Client: The target is a STAS/SEC14 domain-containing protein from Chloroflexota: MTESSIKPLNWHSEPGIGYTVQRRPDGGMHYVFTEINEKTLRHWREFALQHLLDSDRLTRNLYDLRAVKSVPPEAVQVALELNTDPAARNIRVAVVVENEAVRRAIEEIEALTVPAGVELGIFTQMDEAEAWLSRPLTQLI

The starting nanobody, numbered sequentially, is: QLQLVESGGGLVQAGGSMRLSCAASRNVDFIYMGWHRQAPGKQRELVAKILGDKISYADSVKGRFTISRDNTKNTVYLQMNSLKVEDTAVYYCAALDLEDLKLYWGQGTQVTVSS

This is the structural model for those sequences.
Amino acid sequence: MTESSIKPLNWHSEPGIGYTVQRRPDGGMHYVFTEINEKTLRHWREFALQHLLDSDRLTRNLYDLRAVKSVPPEAVQVALELNTDPAARNIRVAVVVENEAVRRAIEEIEALTVPAGVELGIFTQMDEAEAWLSRPLTQLI
Amino acid sequence: QLQLVESGGGLVQAGGSMRLSCAASRNVDFIYMGWHRQAPGKQRELVAKILGDKISYADSVKGRFTISRDNTKNTVYLQMNSLKVEDTAVYYCAALDLEDLKLYWGQGTQVTVSS
Repeated sequence: MTESSIKPLNWHSEPGIGYTVQRRPDGGMHYVFTEINEKTLRHWREFALQHLLDSDRLTRNLYDLRAVKSVPPEAVQVALELNTDPAARNIRVAVVVENEAVRRAIEEIEALTVPAGVELGIFTQMDEAEAWLSRPLTQLI
Repeated sequence: QLQLVESGGGLVQAGGSMRLSCAASRNVDFIYMGWHRQAPGKQRELVAKILGDKISYADSVKGRFTISRDNTKNTVYLQMNSLKVEDTAVYYCAALDLEDLKLYWGQGTQVTVSS
């Protein structure tokens, strides 16, 4: 794992949250979720919203959801809020899933995601997700 | 199951106006309600949406189209003004049910804008 020593994340773990985040070498985010409870969702939403609106350069985001058993309705709403916000630009998101119910929930989000601002990919293999995520992106607004 | 029924489409002259309606078959909470369209030979695209209480539009319709919801009738509307030939498409209503997390689509309504 390559850590950025230049810029610290404004992220702090708290008891009872079921995710972690690390900065990727390309400046994007690597999320690993183990549980999506109410505390986790609120914490994640606040963090992700702070970083969503950097619309002037490509950000690559990886969500490892292989340990997640279900996606509650509130999580779907937050994901749609983030992925379909008109101010969201130059965002690529790869989601790695294992559970079929989780896969189906992410597919519904993908169906509604605006392609011009957010590019969403769904994978079952981490290596495929990373290869896809690393593709060059044509500069958009 | 939940059904969405679009109405209000038809033929309209360029520069004219038209209002589409989408009625849900039962009164449920939606995470998402929106209008999408598909022109001949093109992919379906988002036109306008309501997510929670937030409204947004595709750039191509901003300032000309308005989405709204009648909270008492489980109906979402798309008011389309200053219509252009390129607005010609089949318009679909989409809604994501909060309770079962399933995305529902209407059968579509044709809008044809003549020059």

Consultant: All structures and outcomes here are computed predictions rather than measurements, and real binding may differ.

Client: What does Ile31Val/Leu96Pro do to the nanobody?

Consultant: Ile31 in CDR1 rests against the target's Pro73, Val76 and Gln77, while Leu96 in CDR3 grazes its Val76, Leu80, Glu108 and Leu112. The pair is predicted to impair binding severely, so the start remains our reference. No reliable pose emerges. Valine may leave a gap, or proline may distort CDR3, but the effects cannot be separated.

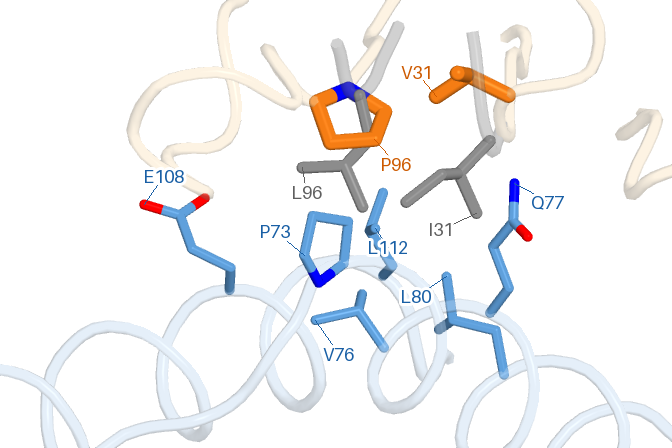
Ile31Val/Leu96Pro, with old side chains gray, new ones orange, and target Pro73, Val76, Gln77, Leu80, Glu108 and Leu112 blue. In every panel, a dashed line is a polar contact in that particular model; only those that persist from model to model count as bonds in the text.

Client: What about Leu51Lys/Lys54Tyr in CDR2?

Consultant: Leu51 lies against the target's Gln77, Leu80 and Glu81, and Lys54 has no consistent partner. This candidate is predicted to be very harmful, and its placement becomes uncertain. Burying a charge beside the target's Leu80 is a plausible cause, though the tyrosine may contribute.

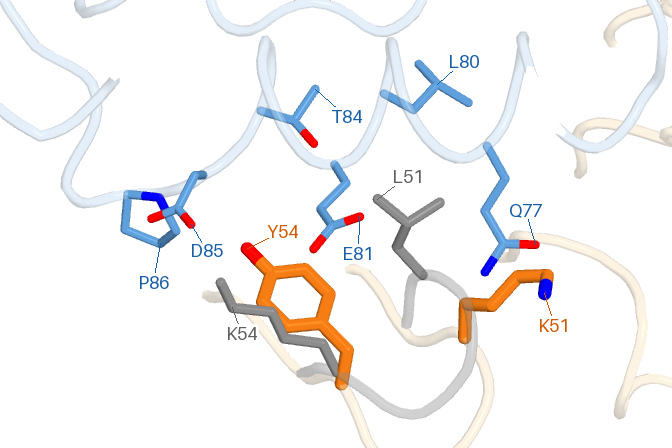
Leu51Lys/Lys54Tyr overlaid on the earlier pose, near target Gln77, Leu80, Glu81 and Thr84.

Client: And Leu101His?

Consultant: Leu101 in CDR3 touches the target's Pro73 and Val76. Histidine is predicted to destabilize the complex, leaving the reference unchanged. The nanobody finds no convincing position, perhaps because a polar ring suits this nonpolar patch less well than leucine.

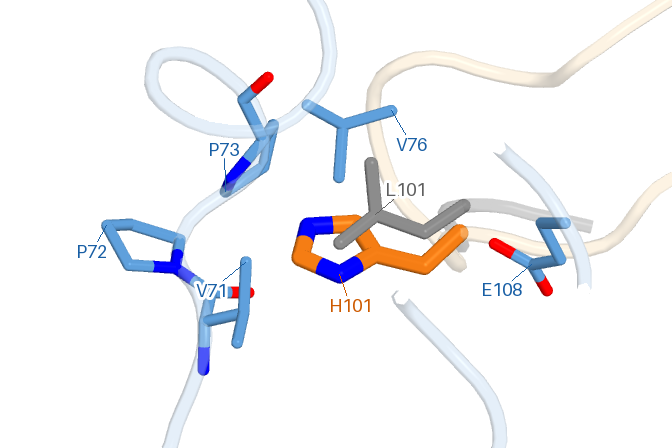
Leu101His with target Val71, Pro72, Pro73, Val76 and Glu108.

Client: How does Tyr32Phe fare?

Consultant: Tyr32 in CDR1 leans on the target's Leu112. The mutation is predicted to be helpful, and this candidate becomes the reference. Phenylalanine keeps that contact and reaches the target's Leu80. The nanobody's Leu46 also meets target Thr84, while its Leu101 leaves target Val76. Removing the hydroxyl may let the ring settle between the leucines, at least in this sequence.

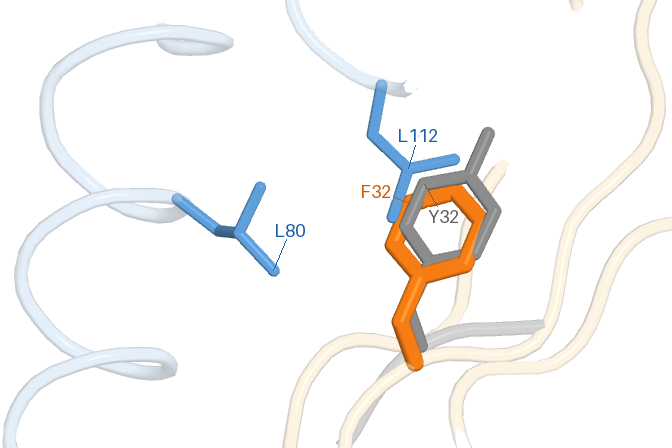
Tyr32Phe beside target Leu80 and Leu112.

Client: What happens with Leu51Phe?

Consultant: Leu51 sits on the target helix bearing Gln77, Leu80 and Glu81. Binding is predicted to be greatly impaired, and no dependable pose remains. Phenylalanine is hydrophobic too, so its size or flat shape is the likely problem.

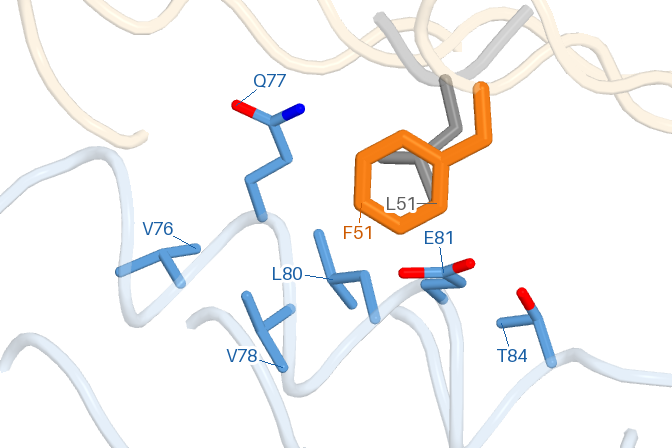
Leu51Phe among target Val76, Gln77, Leu80, Glu81 and Thr84.

Client: And Leu98Tyr/Leu103Ala in CDR3?

Consultant: Leu98 touches the target's Pro73. Leu103 contacts its Ala111 and Leu112 and makes a backbone hydrogen bond to its Glu108. Together the mutations are predicted to improve binding, and both join Phe32 in the reference.

Tyr98 keeps the proline contact and adds a hydrogen bond to target Glu74. Ala103 gives up Ala111 but retains the other interactions. The nanobody's Leu101 regains target Val76, and its Lys102 meets target Glu108. The added bond or a less crowded loop could explain the gain, but neither mutation can be credited alone.

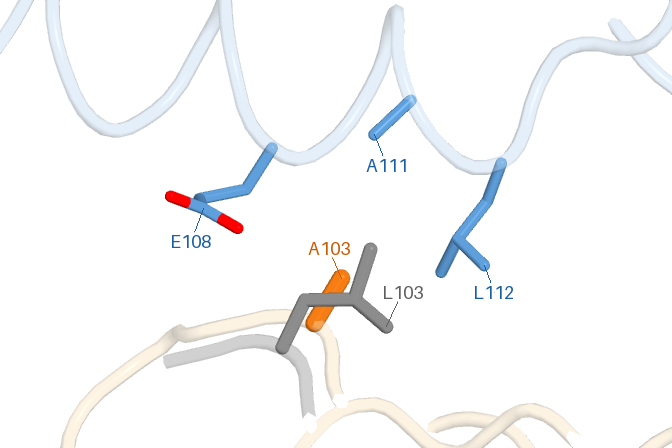
Leu103Ala with target Glu108, Ala111 and Leu112.

Client: What is expected of Ile31Tyr/Tyr57Met?

Consultant: Ile31 covers the target's Pro73, Val76 and Gln77, whereas Tyr57 in CDR2 only brushes its Pro86. The pair is predicted to destabilize the complex greatly, with no trustworthy arrangement left. Tyrosine may be too bulky at position 31, although the methionine could share the blame.

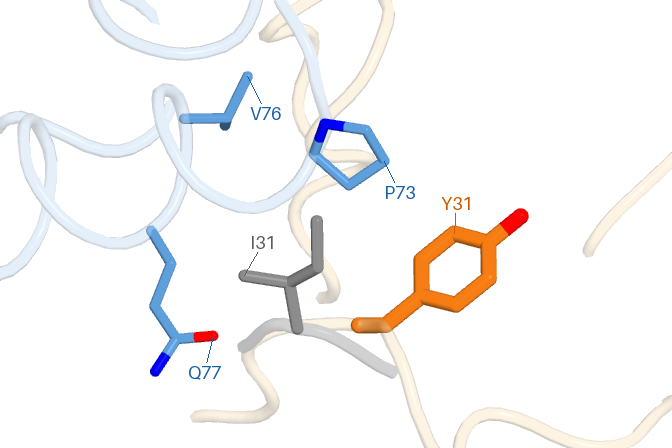
Ile31Tyr superimposed on the earlier pose, by target Pro73, Val76 and Gln77.

Client: How about Met33Gln?

Consultant: Met33 in CDR1 makes no lasting contact with the target. Glutamine is predicted to stabilize the complex and is carried into the reference. It has no regular target partner either, so the contacts do not explain the gain.

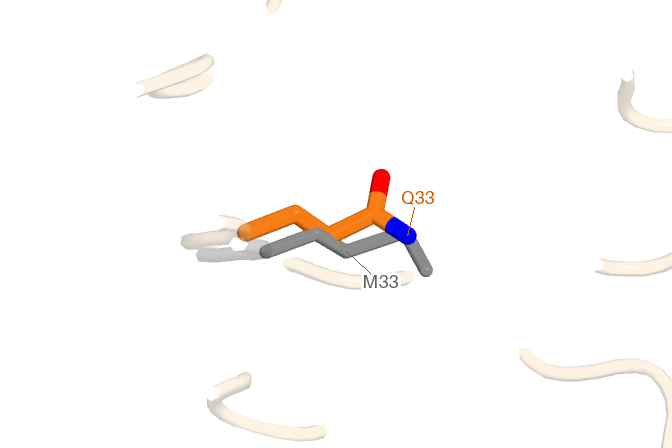
Met33Gln, with no target residue near enough to draw.

Client: What does Leu51Arg do?

Consultant: It replaces the leucine nestled against the target's Gln77, Leu80 and Glu81. This is predicted to be very harmful, and the nanobody cannot be placed with confidence. Arginine could in principle pair with that glutamate, but the site appears to need a compact, nonpolar side chain.

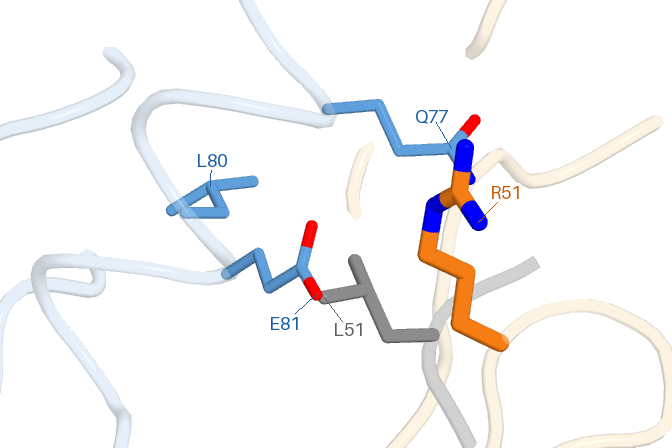
Leu51Arg laid over the earlier pose, with target Gln77, Leu80 and Glu81.

Client: And Phe32Tyr?

Consultant: In the current reference, Phe32 contacts the target's Leu112. Restoring tyrosine is predicted to be harmless but no better, so phenylalanine stays. Tyr32 touches target Leu80, Thr84 and Leu112. The nanobody's Leu96 trades target Glu108 for Leu80, and its Leu46 loses target Thr84. These shifts may cancel out, and phenylalanine's earlier advantage seems to depend on the surrounding sequence.

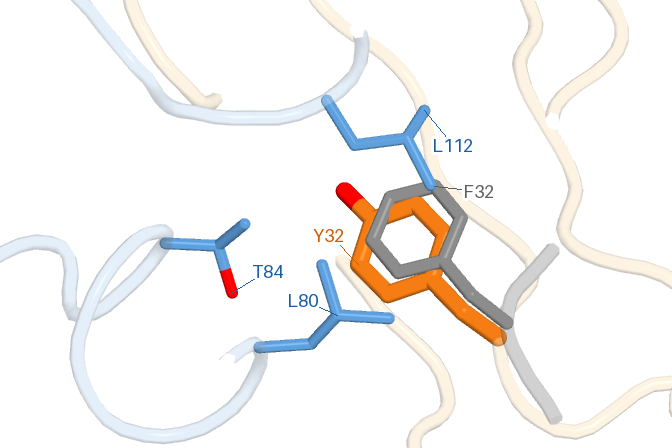
Phe32Tyr beside target Leu80, Thr84 and Leu112.

Client: How does Ile31Trp compare?

Consultant: Ile31 spans the target's Pro73, Val76 and Gln77. Tryptophan is predicted to impair binding severely. Of those partners it keeps only Gln77, while the nanobody's Leu51 loses target Gln77 and Leu80, and its Leu96 loses target Val76. The large ring probably props the nanobody away from the helix.

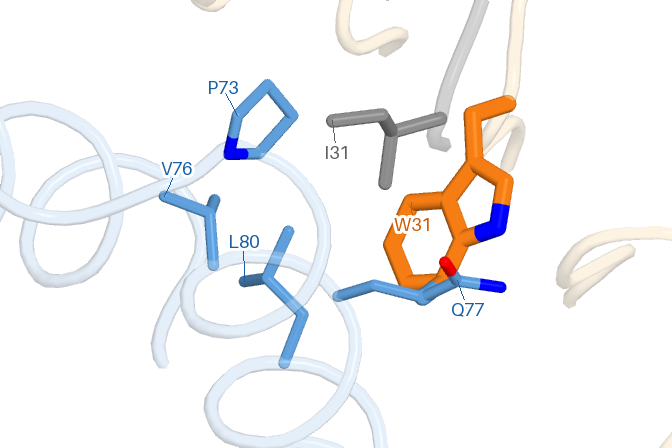
Ile31Trp with target Pro73, Val76, Gln77 and Leu80.

Client: What about Tyr57Met/Leu96Arg?

Consultant: Tyr57 skims the target's Pro86, and Leu96 now sits against its Val76, Glu108 and Leu112. The complex is predicted to be strongly destabilized. The nanobody adopts a different pose, where Met57 has no stable partner. Arg96 hydrogen-bonds to the backbone of target Ile122, touches Phe123 and forms a salt bridge with Glu128. Its charge probably fits the original, largely nonpolar site poorly, and attractive contacts elsewhere need not mean a better design.

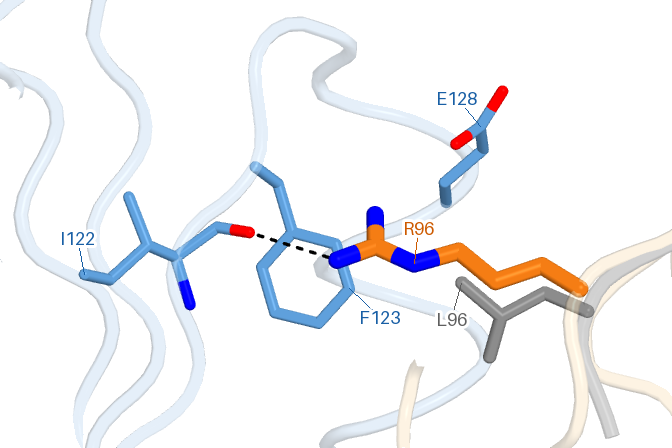
Leu96Arg with target Ile122, Phe123 and Glu128, the old binder overlaid on the new pose.

Client: And Ile31Asn?

Consultant: The isoleucine again starts against the target's Pro73, Val76 and Gln77. Asparagine is predicted to be very harmful. It touches and hydrogen-bonds to Gln77 but loses the proline and valine, and the nanobody's Leu96 leaves target Glu108. A polar bond apparently cannot replace the hydrophobic fit.

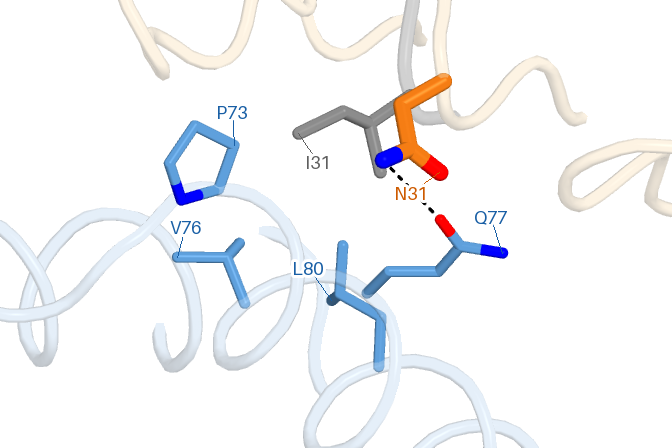
Ile31Asn near target Pro73, Val76, Gln77 and Leu80.

Client: What follows from Tyr57Val?

Consultant: Tyr57 has only a glancing contact with the target's Pro86. The mutation is predicted to leave binding about the same, and the reference stands. Valine makes no persistent contact, suggesting that the ring is dispensable. That points toward positions 31 and 96 as the trouble in the Tyr57Met pairs, though methionine could behave differently from valine.

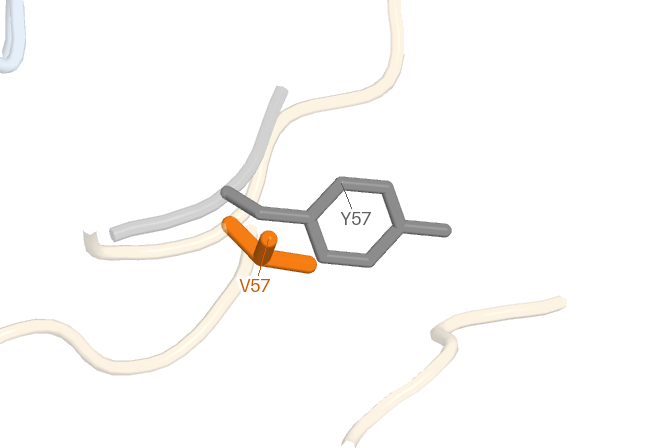
Tyr57Val, with no target residue within drawing range.

Client: How does Phe32Tyr/Tyr98Phe do?

Consultant: Phe32 meets the target's Leu112, while Tyr98 rests on its Pro73 and hydrogen-bonds to its Glu74. This candidate is predicted to be harmless, without displacing the reference. Tyr32 adds target Leu80 and Thr84, and Phe98 keeps the proline contact but loses the bond.

The nanobody's Gln43, Arg44 and Leu46 gain target Ala116, Pro115 and Pro86, respectively, while its Ile31, Leu46 and Leu96 lose target Val76, Thr84 and Glu108. The bond to Glu74 seems optional here, though the new contacts may compensate for it.

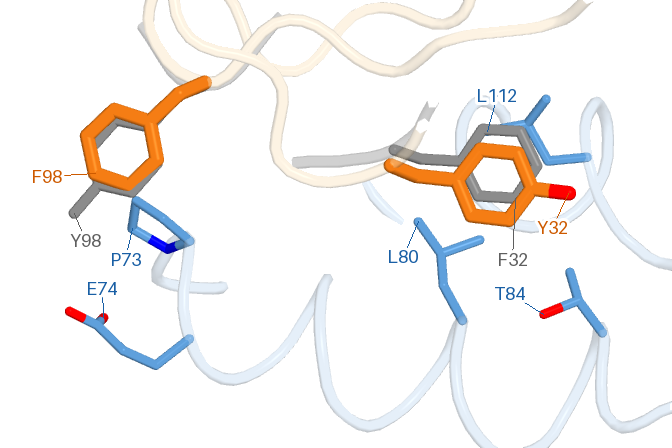
Phe32Tyr/Tyr98Phe with target Pro73, Glu74, Leu80, Thr84 and Leu112.

Client: And Lys54Tyr/Ala103Asn?

Consultant: Lys54 lies near the target's Arg45, another positive charge. Ala103 touches target Leu112 and bonds through its backbone to target Glu108. The pair is predicted to impair binding greatly, and no credible pose results. Any relief of repulsion seems outweighed, perhaps by tyrosine's bulk or by a polar asparagine beside the leucine. Neither mutation appears alone, so the cause stays open.

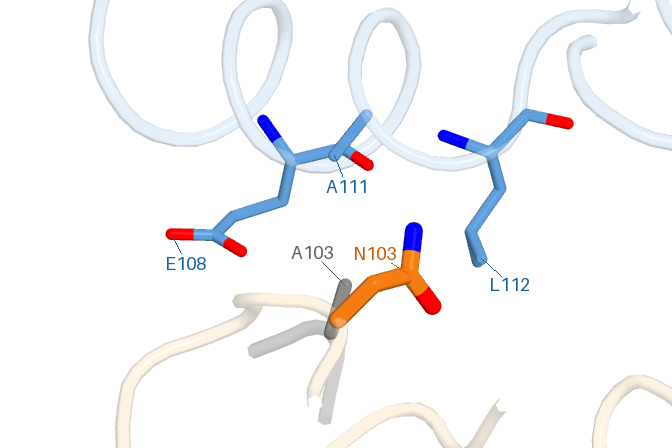
Ala103Asn placed on the earlier pose, beside target Glu108, Ala111 and Leu112.

Client: What about Val28Ala?

Consultant: Val28 in CDR1 has no regular contact with the target. Alanine is predicted to be neutral, so the reference keeps valine. It likewise finds no partner, which suggests that this position contributes little to the interface.

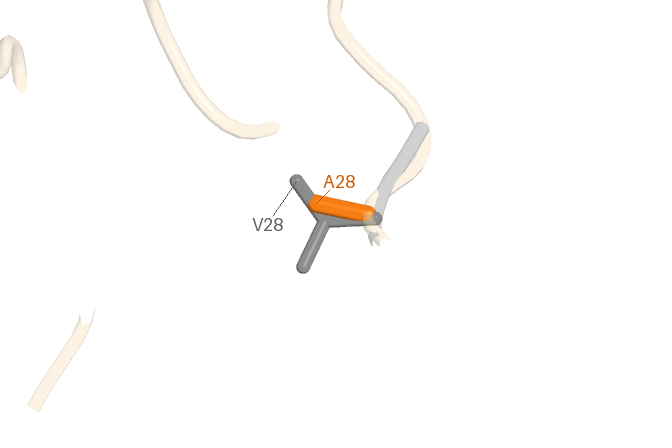
Val28Ala, with no target residue close enough to show.

Client: Which candidate is best overall?

Consultant: The one carrying Tyr32Phe/Met33Gln/Leu98Tyr/Leu103Ala. These mutations are predicted to improve binding greatly over the start, with a confidently modelled interface. Its sequence is: QLQLVESGGGLVQAGGSMRLSCAASRNVDFIFQGWHRQAPGKQRELVAKILGDKISYADSVKGRFTISRDNTKNTVYLQMNSLKVEDTAVYYCAALDYEDLKAYWGQGTQVTVSS

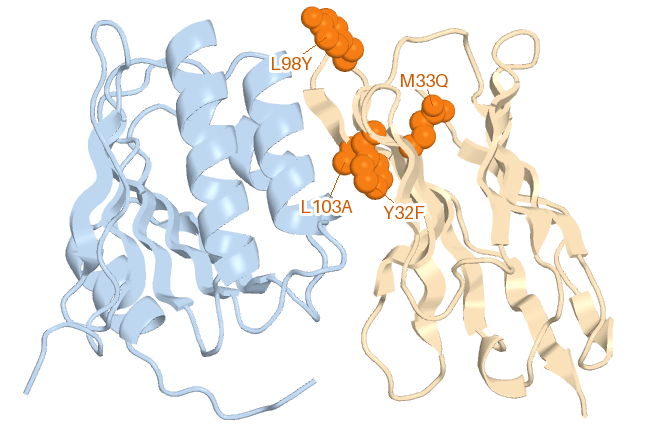
The final complex, with the target pale blue, the nanobody pale orange, and side chains that differ from the start as orange spheres.

Client: What does this target want from a binder?

Consultant: The predictions favor closely fitted hydrophobic side chains over the target's helical Pro73, Val76, Leu80 and Leu112. On the nanobody, that means isoleucine at 31, leucines at 51, 96 and 101, and phenylalanine or tyrosine at 32. An aromatic residue at 98 together with alanine at 103 is favored, as is glutamine at 33, for unclear reasons.

Modelled hydrogen bonds join the nanobody's Lys49 to target Thr84 and its Ala103 backbone to target Glu108. Framework Leu46 and Trp105 add packing, though no candidate varies them or Lys49. Positions 28 and 57 tolerate the smaller residues tried.

The predictions argue against large rings or asparagine at 31, positive charge or phenylalanine at 51, and histidine at 101. Proline or arginine at 96 and Lys54Tyr/Ala103Asn also look worth avoiding, although that evidence comes only from paired mutations.